The binder, an antibody Fv, covers a helical stretch, neighbouring strand residues and a loop on a DUF4174 domain-containing protein from Sphingobacteriaceae. All structures and binding effects here are computational predictions, with no experimental measurement behind them.

Target sequence: MEIYAKDKTDKYYKEQIRLLAADPKGMKERDLIVKEHFGGEYFKITLTGKDGGEKYASKSILTLEKLYNLIDAMPMRRYEKSKE

Starting design: VH: EVQLVESGGGLVQPGGSLRLSCAASGFTINDYSIHWVRQAPGKGLEWVASISPSITLLSYADSVKGRFTISADTSKNTAYLQMNSLRAEDTAVYYCARSPGPLPWEDDYDYFDYWGQGTLVTVSS VL: DIQMTQSPSSLSASVGDRVTITCRASQSDDYLYVAWYQQKPGKAPKLLIYSTSSLQSGVPSRFSGSRSGTDFTLTISSLQPEDFATYYCQQAGAYYPPTFGQGTKVELK

Predicted starting complex, target first:
Amino acid sequence: MEIYAKDKTDKYYKEQIRLLAADPKGMKERDLIVKEHFGGEYFKITLTGKDGGEKYASKSILTLEKLYNLIDAMPMRRYEKSKE
Amino acid sequence: EVQLVESGGGLVQPGGSLRLSCAASGFTINDYSIHWVRQAPGKGLEWVASISPSITLLSYADSVKGRFTISADTSKNTAYLQMNSLRAEDTAVYYCARSPGPLPWEDDYDYFDYWGQGTLVTVSS
Amino acid sequence: DIQMTQSPSSLSASVGDRVTITCRASQSDDYLYVAWYQQKPGKAPKLLIYSTSSLQSGVPSRFSGSRSGTDFTLTISSLQPEDFATYYCQQAGAYYPPTFGQGTKVELK
């Protein structure tokens, strides 16, 4: 997961971090890595699969439910879960 | 007693790789943010990278982005800096430091209340 | 990015002197906070002041921090022999990346 904002004062950035910090266990169970990028004009988030391809992009916050549904639906994630 | 102990520094050729470790004691790194800050010989301080282990929140200075990777192993209470494609300008003492974790933005200030002793990385041309 | 410009770059003082170090931010708003560090040769920096004016635990009360607009000030009310060191300010607010001043060396006169 990549988060883009101008700086840490961006209200969408703050809300996105607050949402992620509310469920550390769910983040770790899905092997989610969050990279921050500052200096751009707009808030943006992207999701990248383990194959390196961009799978999702949004200019608004991503709820935990939607994030987890997107991650859990990815082909590599379903394969990993089926092996357990 | 809060402690941070860096290790893994040394002499390396340009283009080489090195992995630094930051072993923490007296606190749980999962509750904080861990940073790498470097100081070139006779120079000032430069922030390099940070991790908030609780949600694996990463950020990098532009000068190291794509070459360095920060990580943490909370079961070992240790943070790491993997340094690849090293350059002469990466020569510095590398400190690890602690700051408050990813809390609400009003409390999210990156001041470094505890520092390790540092480990020297020399990249000889 | 927020640039932090320290002045002076060095100073000479005697034990008992009042010492003032200034750090100027390149812009001013309500999200700008400063930390101050002391560093002795061969040692890691030590936090003195956080959130502009809050004294870190275990730091002597002769150290204080203040702000006036874009100017942040570290004051040592009565210099002691152990206070000869290099001092750094750091932008510790919401702006990214964290940035440091270039340092101020305090030397014995």

Residues are numbered sequentially along each chain, without an antibody numbering scheme. Each candidate is made from, and compared with, the best design so far.

Q: Are heavy-chain S54I, L58S, S59N and D110S predicted to strengthen or weaken binding?

A: Predicted to weaken it greatly, with no reliable pose. In CDR-H2, L58 lies against target I33 and K35 and forms backbone hydrogen bonds with V34 and E36, while S54 and S59 only graze the target. In CDR-H3, D110 makes a salt bridge with target K8. Serines would give up both packing and charge, though neither loss is tested alone.

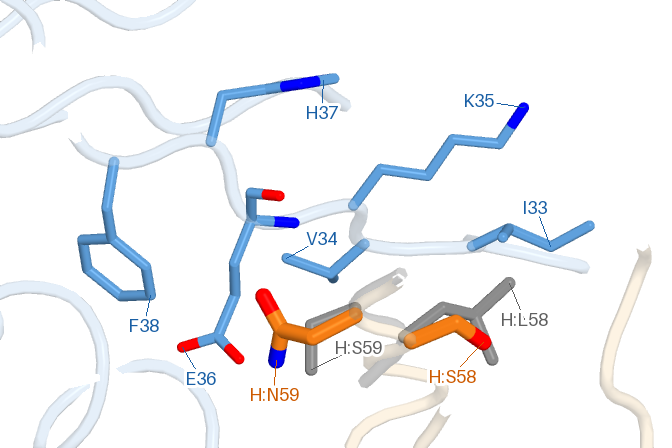
Heavy-chain L58S and S59N overlaid on the earlier pose near target I33 to F38, with old side chains gray, new ones orange and target residues blue. The close-ups each come from a single predicted structure, whose polar contacts are dashed; some don't hold up in repeat predictions, and the text doesn't count them.

Q: Do heavy-chain P53L and L57T help or hurt?

A: They hurt predicted binding badly, leaving the pose uncertain. Before replacement, P53 hydrogen-bonds through its backbone to target K28, and L57 rests on target I17, V34 and E36. Losing proline may loosen CDR-H2, and threonine offers less hydrophobic surface than leucine.

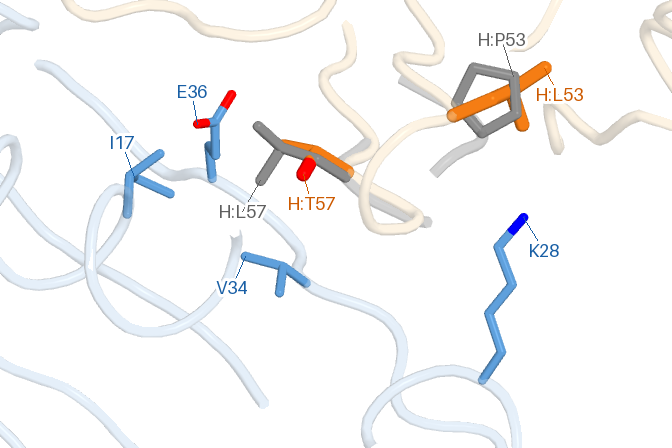
Heavy-chain L57T and P53L with target I17, K28, V34 and E36.

Q: Up, down, or flat: predicted binding after heavy-chain T56V and light-chain Y96W?

A: Down. Valine keeps threonine's packing on target I33 and backbone bond with V34, and tryptophan in CDR-L3 still meets target F38. However, heavy-chain P53 loses its bond to target K28, so either replacement may subtly shift the fit.

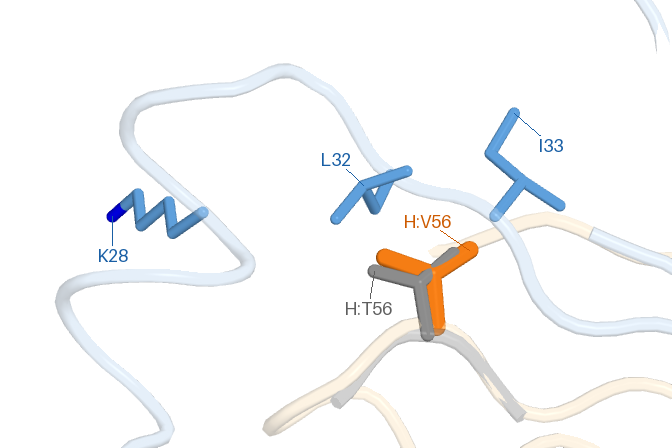
Heavy-chain T56V with target K28, L32 and I33.

Q: What is your best estimate of whether light-chain D29N and Y31K strengthen, weaken or preserve binding?

A: They strengthen it, by this estimate, and both carry forward. In CDR-L1, position 29 has no lasting target contact either way, and lysine touches target T9 as tyrosine did. Further off, heavy-chain P104 gains packing on target K14 and I17. The benefit may be indirect, since the replaced residues' own contacts do not explain it.

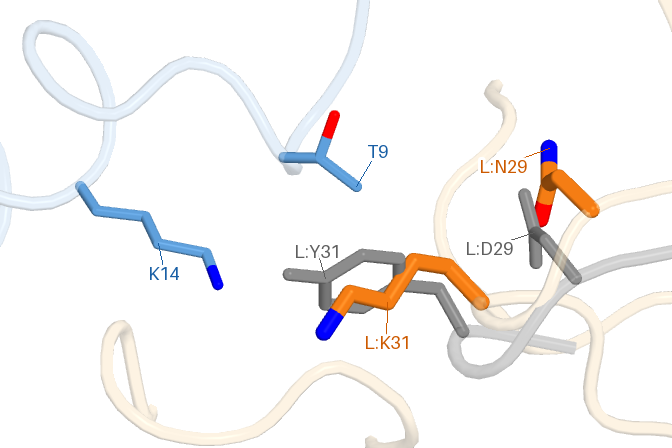
Light-chain Y31K and D29N with target T9 and K14.

Q: Are heavy-chain I55H and Y109S predicted to strengthen or weaken binding?

A: Predicted to weaken it sharply, and no dependable pose emerges. I55 sits on target L20, P24 and M27, a nonpolar patch that probably suits histidine less well. Y109 only brushes target K8 and Y13 here, but its replacement could also contribute.

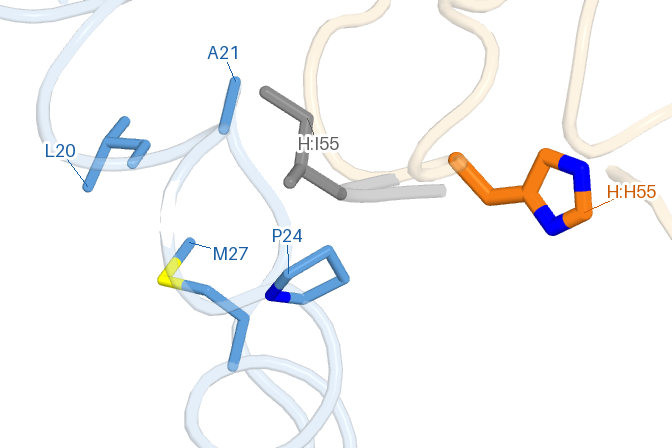
Heavy-chain I55H overlaid on the earlier pose, with target L20, A21, P24 and M27.

Q: Do heavy-chain S99G and light-chain Y96V help or hurt?

A: Neither; predicted binding stays about the same, and the pair is not kept. Heavy-chain position 99 makes no stable target contact before or after. Valine retains tyrosine's contact with target F38 and adds K8. Heavy-chain L103 gains packing on target A21 while heavy-chain D107 loses a salt bridge to target K14, so gains and losses may cancel.

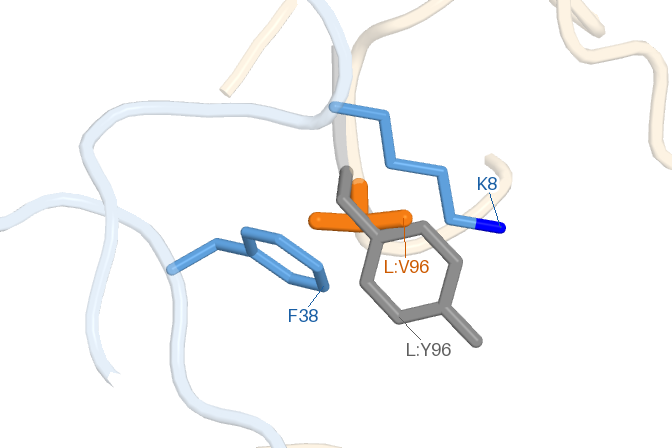
Light-chain Y96V with target K8 and F38.

Q: Up, down, or flat: predicted binding after light-chain K31N, A94G, Y95S and Y96V?

A: Up, and all four join the best design so far. N31 still touches target T9. G94 gives up alanine's packing on T9 but keeps the backbone bond with target K8. S95 merely skims target D7, where tyrosine packed, and V96 adds target K8 to its F38 contact. Heavy-chain P104 loses contact with target R18. Smaller side chains may let CDR-L3 settle against the target loop, but no single replacement can take the credit.

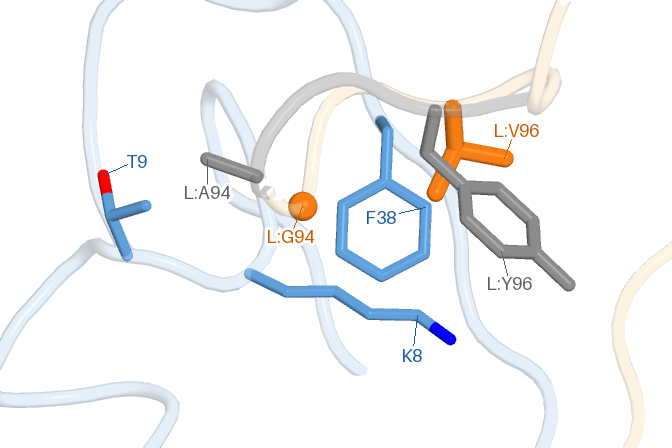
Light-chain A94G and Y96V with target K8, T9 and F38.

Q: By your best estimate, do heavy-chain P53G, P104G, Y109F and D110K strengthen, weaken or preserve binding?

A: They weaken it severely, by this estimate, with no trustworthy pose. In the best design so far, P53 bonds to target K28 and P104 covers target K14 and I17. Y109 lies along target K8 and hydrogen-bonds to K14, while D110 pairs with K8. Glycines probably loosen both loops, phenylalanine lacks tyrosine's hydroxyl, and lysine would face a like charge.

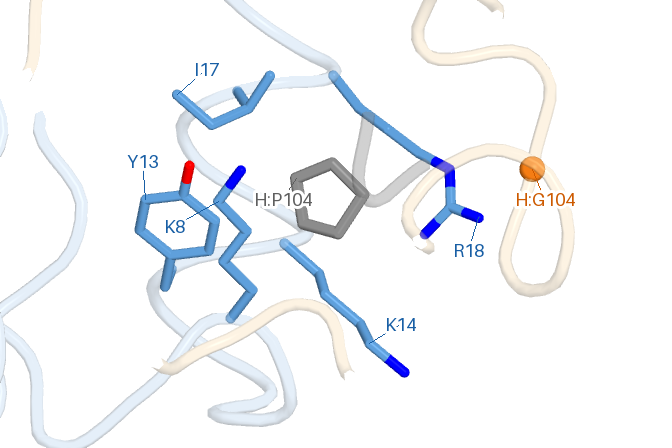
Heavy-chain P104G overlaid on the earlier pose, with target K8, Y13, K14, I17 and R18.

Q: Are heavy-chain L57N, L58F and L103V, with light-chain S95D, predicted to strengthen or weaken binding?

A: Predicted to weaken it greatly, leaving the placement unresolved. Heavy-chain L103 and light-chain S95 hardly reach target I17 and D7, respectively, whereas L57 and L58 pack along target I33 to E36. Polar asparagine and bulky phenylalanine may fit that strand poorly, and the new aspartate could repel target D7.

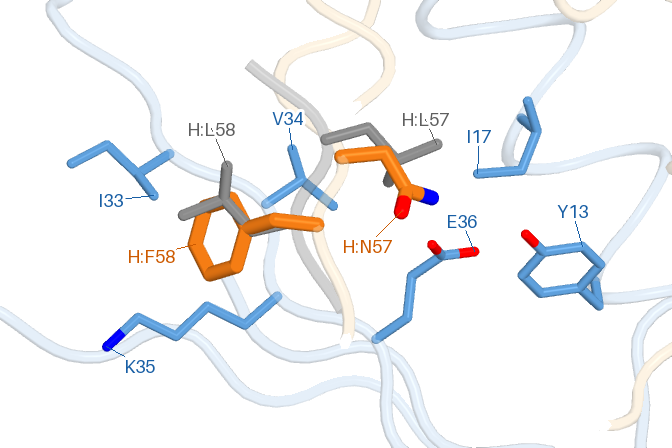
Heavy-chain L58F and L57N overlaid on the earlier pose, with target Y13, I17 and I33 to E36.

Q: Do heavy-chain P53Y and L57F help or hurt?

A: They hurt heavily in the prediction, which gives no reliable pose. Aromatic rings replace the proline bonded to target K28 and the leucine against target I17, V34 and E36. Shape may matter as well as hydrophobicity, although these two positions never change in isolation.

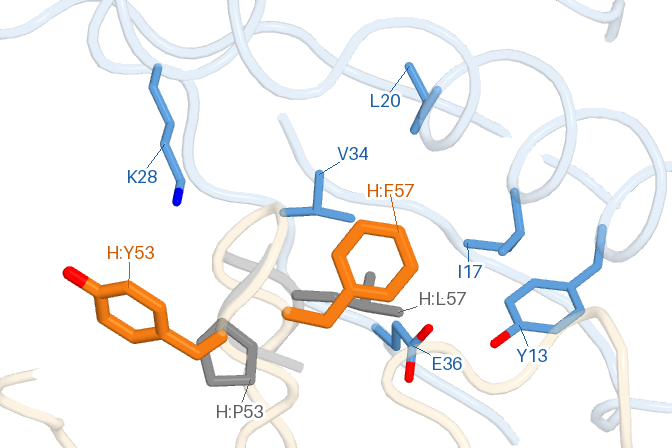
Heavy-chain L57F and P53Y with target Y13, I17, L20, K28, V34 and E36.

Q: Up, down, or flat: predicted binding after heavy-chain T56I and light-chain S95N?

A: Far down. In the best design so far, T56 also hydrogen-bonds to target K28. Isoleucine keeps the target I33 packing and V34 backbone bond but has no hydroxyl for K28, a plausible part of the cost. Light-chain N95, like serine, scarcely touches target D7.

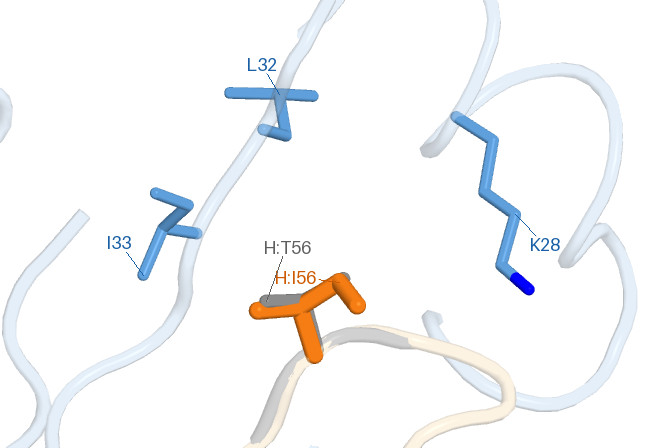
Heavy-chain T56I with target K28, L32 and I33.

Q: What is your best estimate for heavy-chain L103F and D110L with light-chain N31F and V96A: stronger, weaker or preserved binding?

A: Much weaker, by this estimate, and the pose is uncertain. Leucine cannot supply D110's salt bridge to target K8, and alanine offers less than valine to target K8 and F38, so support around K8 may suffer twice. The phenylalanines add bulk where L103 grazes target I17 and N31 meets target T9.

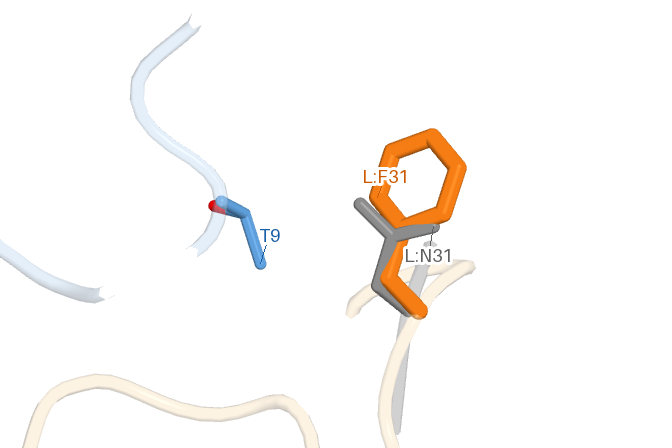
Light-chain N31F overlaid on the earlier pose, with target T9.

Q: Are heavy-chain L58N and Y109G, with light-chain G93M and G94K, predicted to strengthen or weaken binding?

A: Predicted to weaken it steeply, without a dependable pose. The heavy-chain replacements remove the leucine on target I33 and K35 and the tyrosine engaging target K8 and K14. In the light chain, G93 skims target T9 and G94 bonds to the backbone of target K8, so long side chains there may crowd the loop.

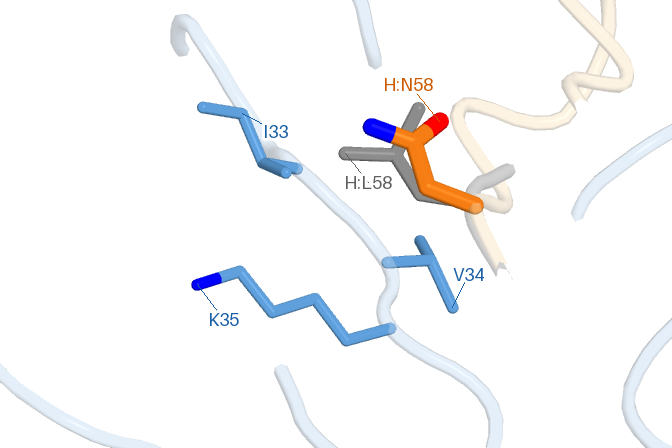
Heavy-chain L58N overlaid on the earlier pose, with target I33, V34 and K35.

Q: Do heavy-chain E106Q and light-chain V96I help or hurt?

A: They hurt predicted binding a great deal. Neither glutamate nor glutamine at heavy-chain 106 holds a target contact, and isoleucine meets target K8 and F38 as valine does. Heavy-chain P104 loses its packing on target K14, but the contacts do little to explain so large a drop.

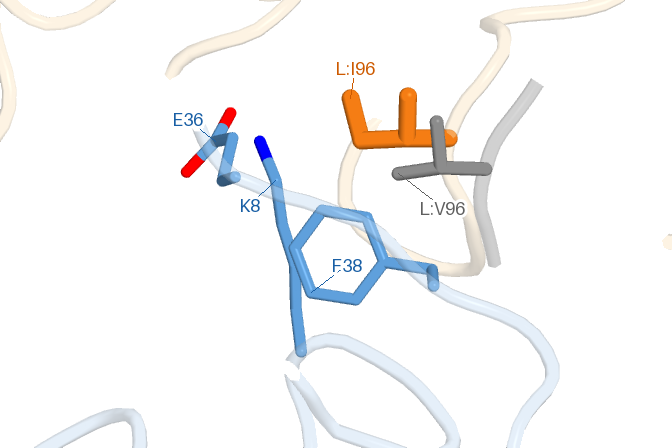
Light-chain V96I with target K8, E36 and F38.

Q: Up, down, or flat: predicted binding after heavy-chain S54R and light-chain N31Y?

A: Sharply down. Arginine packs on target P24, which serine only brushes, and tyrosine keeps asparagine's contact with target T9. Heavy-chain P104 again loses target K14. Bulk at either position may disturb the fit, and arginine brings positive charge near target K28.

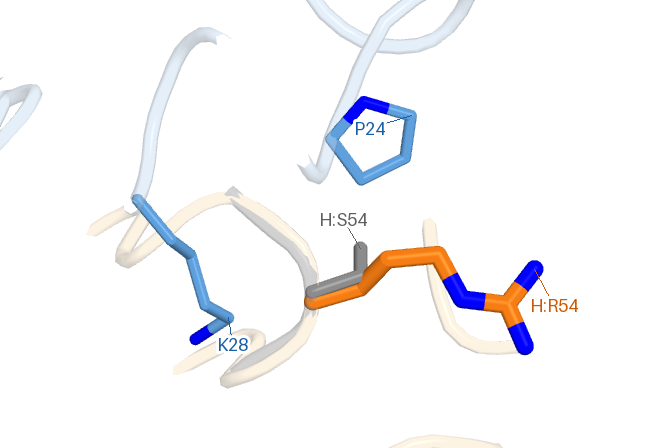
Heavy-chain S54R with target P24 and K28.

Q: By your best estimate, do heavy-chain S54K and T56S with light-chain S54N and V96L strengthen, weaken or preserve binding?

A: They weaken it greatly, by this estimate. Heavy-chain K54 gains packing on target P24. Heavy-chain S56 keeps target I33 and V34 but loses the K28 bond, so a hydroxyl alone seems insufficient. Light-chain L96 loses target K8 and F38, while light-chain 54 stays out of contact. Heavy-chain S59 gains a hydrogen bond to target E36, but heavy-chain P53, P104 and Y109 lose contacts with target K28, K14 and K8, respectively, suggesting a wider shift.

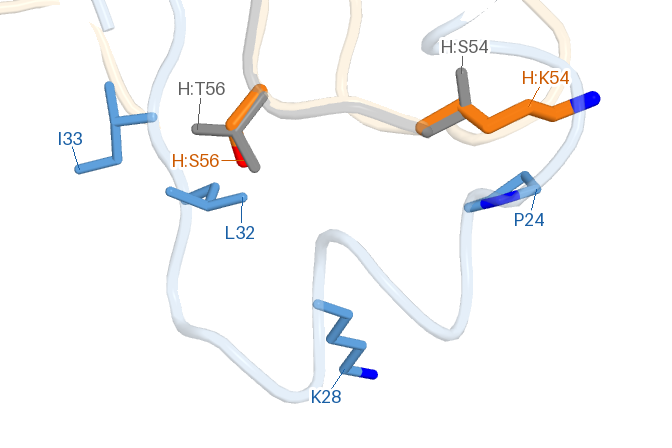
Heavy-chain T56S and S54K with target P24, K28, L32 and I33.

The best design overall is the seventh candidate, carrying light-chain D29N, Y31N, A94G, Y95S and Y96V with an unchanged heavy chain. It is predicted to bind far better than the start, with moderate confidence in its interface.

Final design: VH: EVQLVESGGGLVQPGGSLRLSCAASGFTINDYSIHWVRQAPGKGLEWVASISPSITLLSYADSVKGRFTISADTSKNTAYLQMNSLRAEDTAVYYCARSPGPLPWEDDYDYFDYWGQGTLVTVSS VL: DIQMTQSPSSLSASVGDRVTITCRASQSNDNLYVAWYQQKPGKAPKLLIYSTSSLQSGVPSRFSGSRSGTDFTLTISSLQPEDFATYYCQQAGGSVPPTFGQGTKVELK

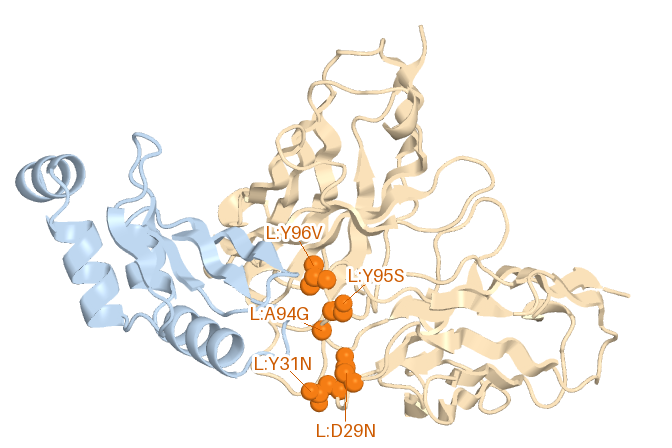
The whole final complex, with the target pale blue, the binder pale orange and side chains that differ from the start as orange spheres.

Because replacements come in groups, preferences at single positions are inferences. In the heavy chain, the predictions favor keeping CDR-H2 against the target strand, with backbone bonds from T56 and L58 to target V34 and E36. They favor aliphatic side chains at 55, 57 and 58, proline at 53 and threonine at 56 beside target K28, and a small serine at 54. In CDR-H3, they favor P104 on target K14 and I17, W105 on target R18, Y109 between target K8 and K14, and an acidic D110 opposite K8.

In the light chain, the predictions favor compact residues around the target loop: N31 at target T9, G94 bonded to target K8, serine at 95, and V96 against target K8 and F38. They weigh against polar or aromatic substitutes for the CDR-H2 aliphatics, losing the charge at heavy-chain 110, and adding bulk at heavy-chain 54 or light-chain 96.